# Editing a minibinder against a DUF1810 family protein

The target is a DUF1810 family protein from *Emiliania huxleyi*.

Target sequence: MRQTTLRGITGAARSGPASPTRAAADPHDMQRFASKQALDHDRAVRELKDGRKAGCWSWWIFPTPPFIRNGERVGSPINQVYELADDAEGLAYLLFRDGQLRSNYLAVLDAMSGSLEEGVEPRRLLGIDVPRAVASVRYFSHLATLGDGDEALRDGCERALGLLVPDDSADAGGGGGRQQKRAHPG

Starting binder: MFEELFKETKEIVKKKGDEDLEDHLMILKNSYINLLKSDDSEETKKEYYEDLVFRLKEFKKALEEQ

Nobody has measured binding here: every structure and effect is a computed prediction.

## T44F, F54M and K61G

What happens when the binder's third helix takes T44F, F54M and K61G? Computed binding goes down, and the mutant cannot be placed reliably. F54 rested against target G75 and S76, T44 grazed target K36, C56 and W60, and K61 sat near the like-charged target R69. Losing the ring or crowding position 44 could be responsible. The starting design remains the template.

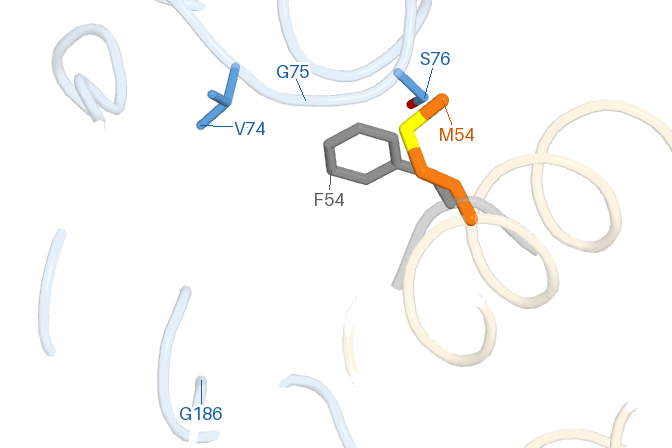
F54M beside target V74, G75 and S76, with the old side chain gray, the new one orange and target residues blue. The close-ups each come from a single predicted structure, whose polar contacts are dashed; only those that persist from model to model count as bonds in the text.

## I27V, L28V and S31Y

How does the second helix respond to I27V, L28V and S31Y? Computed binding drops, with no dependable docked position. All three original residues lay against target I128, and I27 also reached target R123 and G127. The valines may fall short, or the tyrosine may be too bulky.

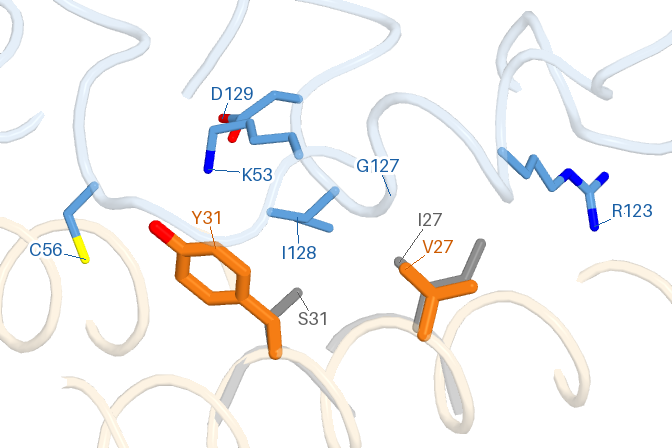
I27V and S31Y, overlaid on the template's pose, near target R123, G127 and I128.

## I27M and F54Y

What about I27M with F54Y? Computed binding goes up. Y54 keeps the ring against target G75 and S76 and adds a hydrogen bond to the G75 backbone, while M27 holds only target R123 of isoleucine's three partners. The new bond is a plausible cause, though neither edit is tried alone. This mutant becomes the template.

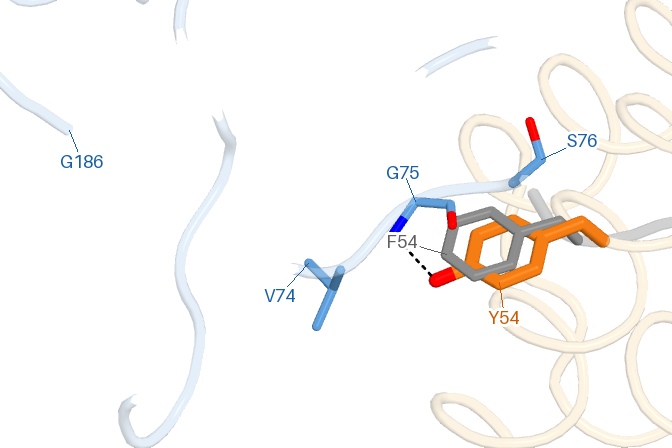
F54Y next to target V74, G75 and S76.

## S31A and R55G

Where do S31A and R55G lead? Computed binding rises, and both edits are kept. A31 sits against target I128 as serine did, and its methyl suits that nonpolar neighbor. G55 gives up arginine's packing and backbone hydrogen bond with target I128 and its salt bridge to target D129. It also removes a positive charge near target R132, which may offset those losses.

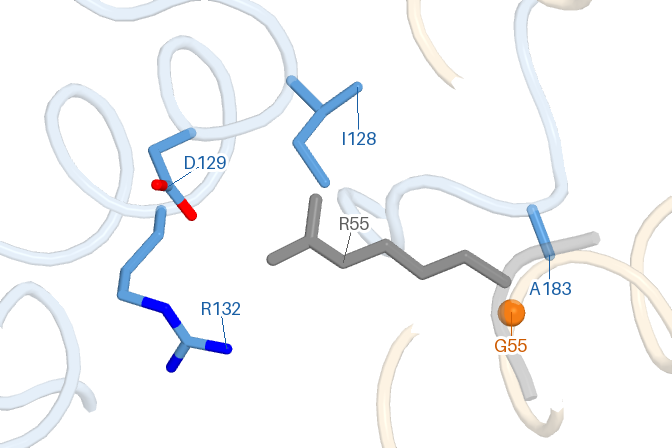
R55G with target I128, D129 and R132.

## A31E

Does A31E alone make a difference? It sends computed binding down, so alanine stays. Glutamate still lies against target I128, but a carboxylate is probably a poor partner for that hydrocarbon side chain. Elsewhere, binder D23 loses a salt bridge to target R123.

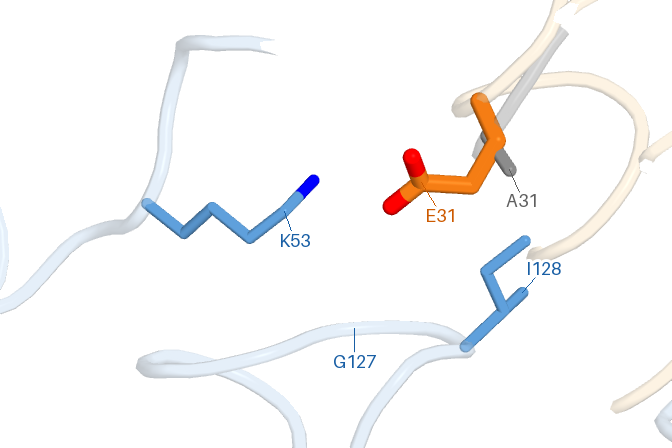
A31E near target K53, G127 and I128.

## K10R, D20A and L21K

What comes of K10R in the first helix with D20A and L21K in the second? Computed binding holds about level, and the template is unchanged. Positions 10 and 20 make no lasting target contact before or after, and K21 loses only leucine's faint touch on target P185. There seems to be little here to gain or lose.

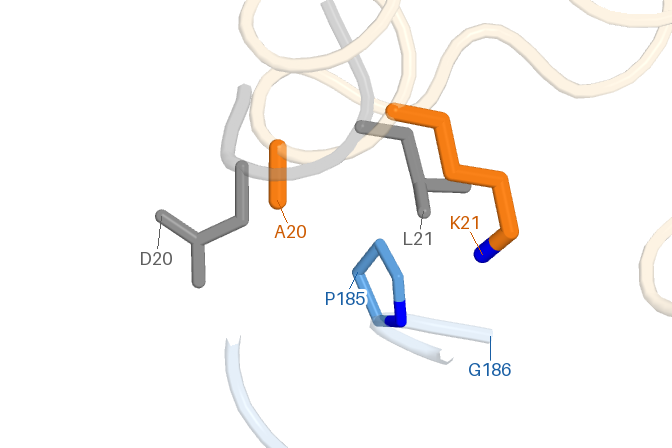
L21K and D20A with target P185 and G186.

## T44V, E47M and D51P

How does the third helix fare with T44V, E47M and D51P? Computed binding goes down sharply, and no reliable complex emerges. D51 lay against target W59, S76 and I78 and hydrogen-bonded to S76, while E47 rested on target I78 and T44 brushed target C56. Proline cannot make that bond and disrupts helices, so it is the leading suspect among the three.

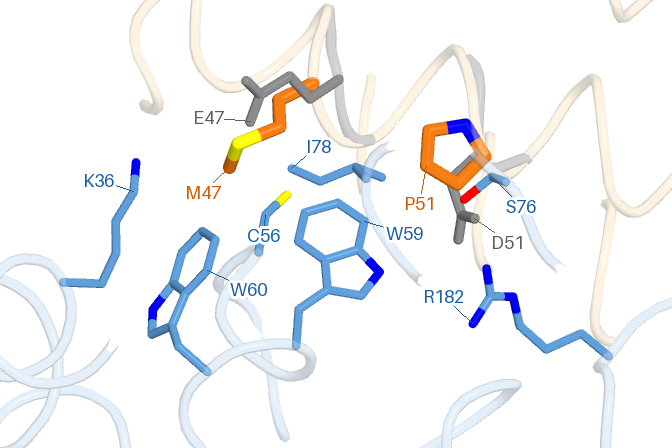
D51P and E47M, overlaid on the template's pose, near target W59, S76 and I78.

## L28I, Y54A and E58L

What follows from L28I, Y54A and E58L? Down goes computed binding, and the binder shifts on the target. A54 only grazes target S76, without tyrosine's packing or its bond to target G75. L58 cannot replace glutamate's salt bridge to target R69. Position 28 touches target I128 lightly either way, so the other two edits look more costly.

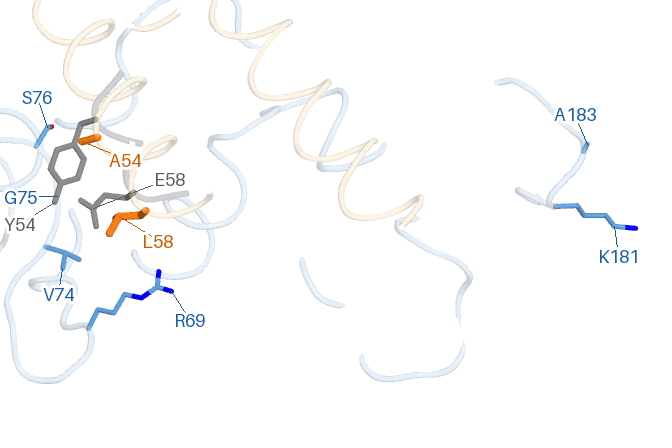
Y54A and E58L with target R69, G75 and S76.

## D20A, S38A and E47K

What do D20A, S38A and E47K do together? Computed binding goes up, making this the template. K47 lightly touches target W59 and I78, where glutamate leaned on I78. A38, in a loop, brushes target A54 and C56 as serine did, and A20 stays out of contact.

The backbone of binder D39 gains a hydrogen bond to target R43, which may help. Binder D23 loses its salt bridge to target R123 here too, so that loss by itself probably does not explain A31E.

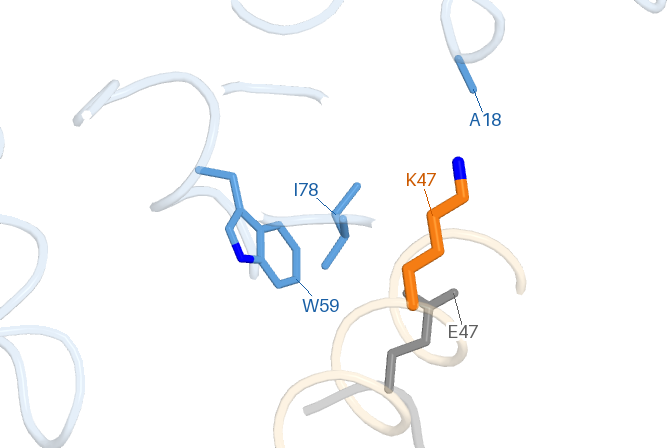
E47K beside target W59 and I78.

## E43I and Y54S

What is the effect of E43I with Y54S? Computed binding falls steeply, leaving the binder's placement uncertain. E43 had no stable target contact, whereas Y54 covered target G75 and S76 and bonded to the G75 backbone. Serine keeps a hydroxyl but lacks the ring's reach and surface, the likelier source of the drop.

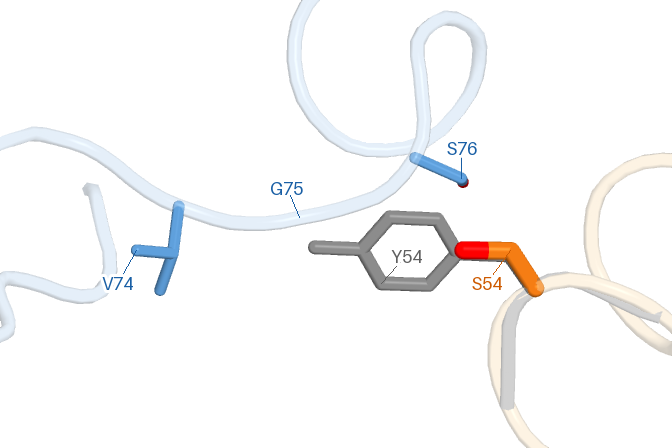
Y54S, overlaid on the template's pose, near target V74, G75 and S76.

## D23E, H24Y and E58L

And D23E, H24Y and E58L? Computed binding goes far down, with no trustworthy arrangement of the pair. D23 only brushed target R123, and H24 had no regular partner. E58L again removes the charge that paired with target R69. Both mutants carrying it lose ground, which suggests the salt bridge matters, though other edits accompany it each time.

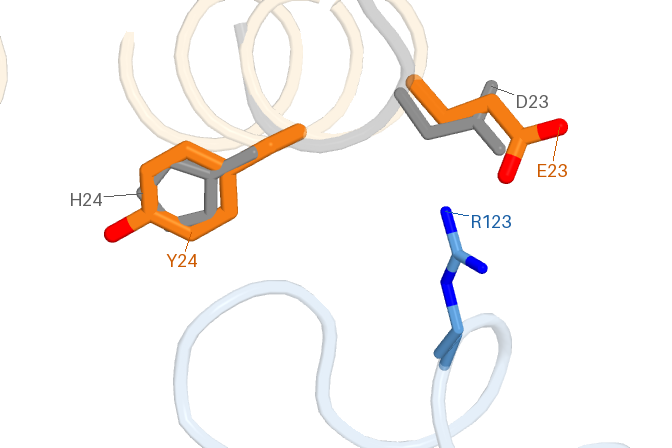
H24Y and D23E, overlaid on the template's pose, near target R123.

## E43W and K47V

What if the third helix takes E43W and K47V? The result is a large drop in computed binding. W43 grazes target K36 and I78, which glutamate did not reach. V47 rests on target I78 but loses lysine's light touch on target W59. These small contact changes do not explain so large a fall.

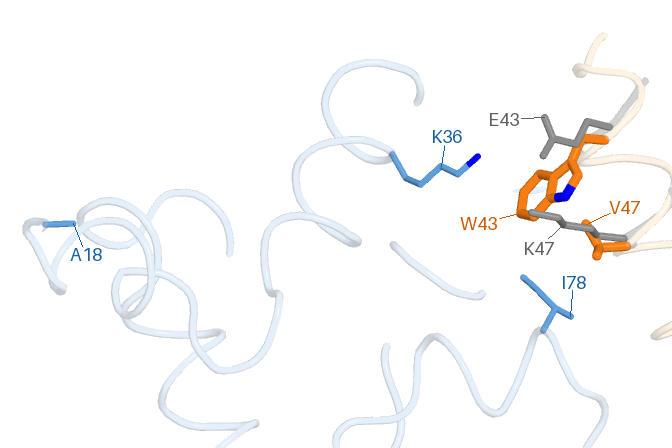
K47V and E43W with target K36 and I78.

## G55K

What does G55K do by itself? Computed binding climbs, and lysine joins the template. Glycine had no lasting target contact, and K55 only skims target N79 and I128. Since lysine favors a helix much more than glycine does, some of the gain may come from steadying the binder's third helix.

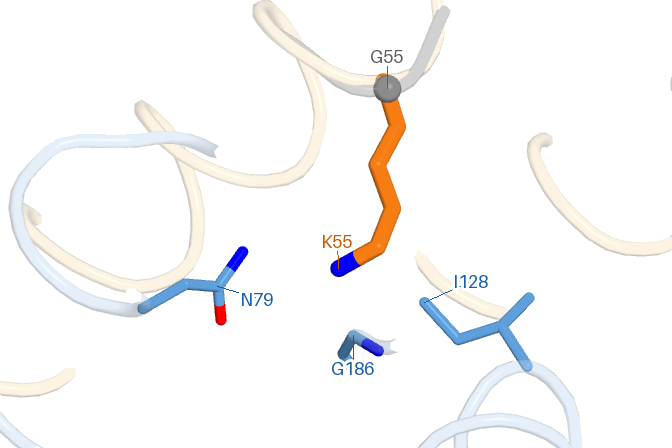
G55K near target N79 and I128.

## K47E, Y54S and K55R

How do K47E, Y54S and K55R play out? They bring computed binding down. E47 keeps target I78 but lets go of target W59, and S54 loses tyrosine's hold on target G75 and S76. R55 regains its packing and hydrogen bond with target I128 and its salt bridge to target D129, along with its closeness to positive target R132. The restored contacts evidently do not make up for what is lost.

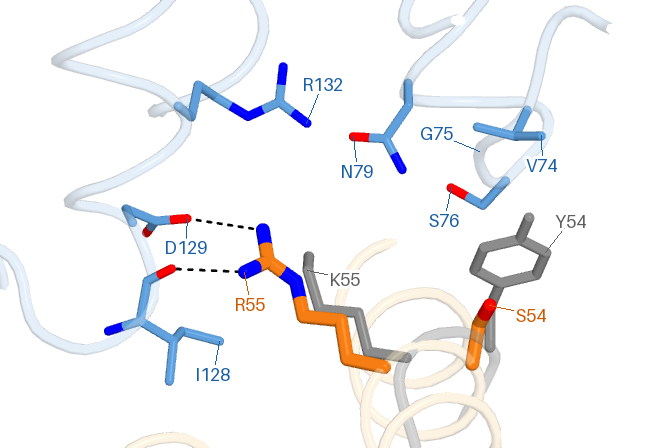
K55R and Y54S with target G75, S76, I128, D129 and R132.

## L35M, L36K and Q66M

What happens with L35M and L36K in the second helix and Q66M at the binder's end? Computed binding goes up, and all three are kept. M35 settles against target C56, which leucine only grazed, perhaps because its flexible side chain reaches farther. Binder positions 36 and 66 stay clear of the target, though indirect effects remain possible.

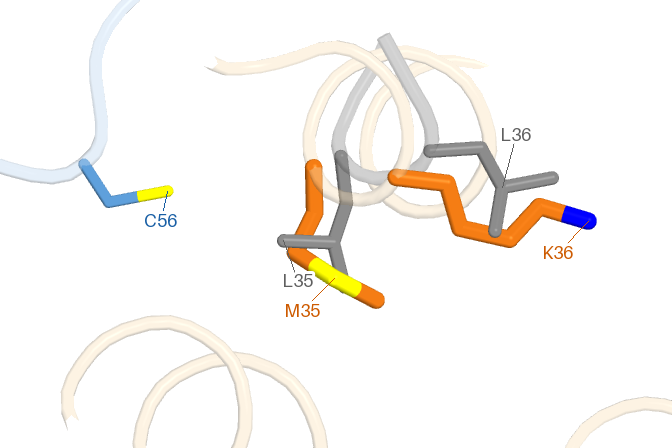
L35M and L36K with target C56.

## What this target wants

That last mutant is the best overall, with computed binding far above the start and a confidently predicted interface.

Final binder: MFEELFKETKEIVKKKGDEALEDHLMMLKNAYINMKKADDSEETKKKYYEDLVYKLKEFKKALEEM

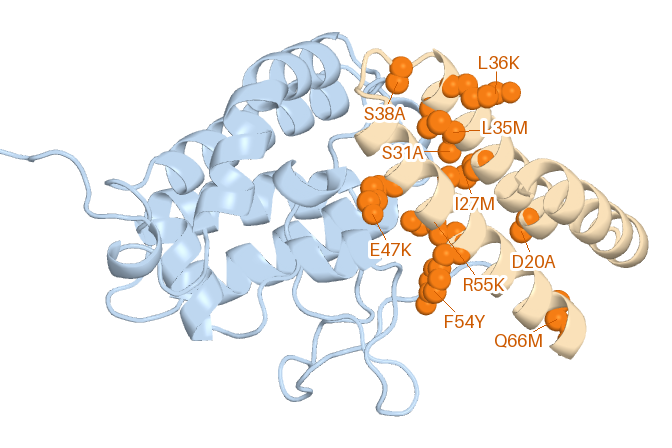
The whole final complex, with the target pale blue, the binder pale orange and side chains that differ from the start as orange spheres.

On the binder's third helix, the predictions favor tyrosine at 54, covering target G75 and S76 and bonding to the G75 backbone. They retain D51, which hydrogen-bonds to target S76 and N79, Y48 against target C56 and W59, and E58 paired with target R69. Lysine is preferred at 47, beside target I78, and beats glycine at 55 despite making little contact.

On the second helix, they favor a nonpolar face: M27, L28 and a small A31 around target I128, with M35 on target C56. In the following loop, binder D39 and D40 engage target R43, and binder D40 also bonds to the backbone of target C56. Like Y48, these two were never varied.

The predictions argue directly against glutamate at binder position 31. Less certainly, because the edits came in groups, they argue against losing the ring at 54, proline at 51, leucine at 58 and large nonpolar residues at 43.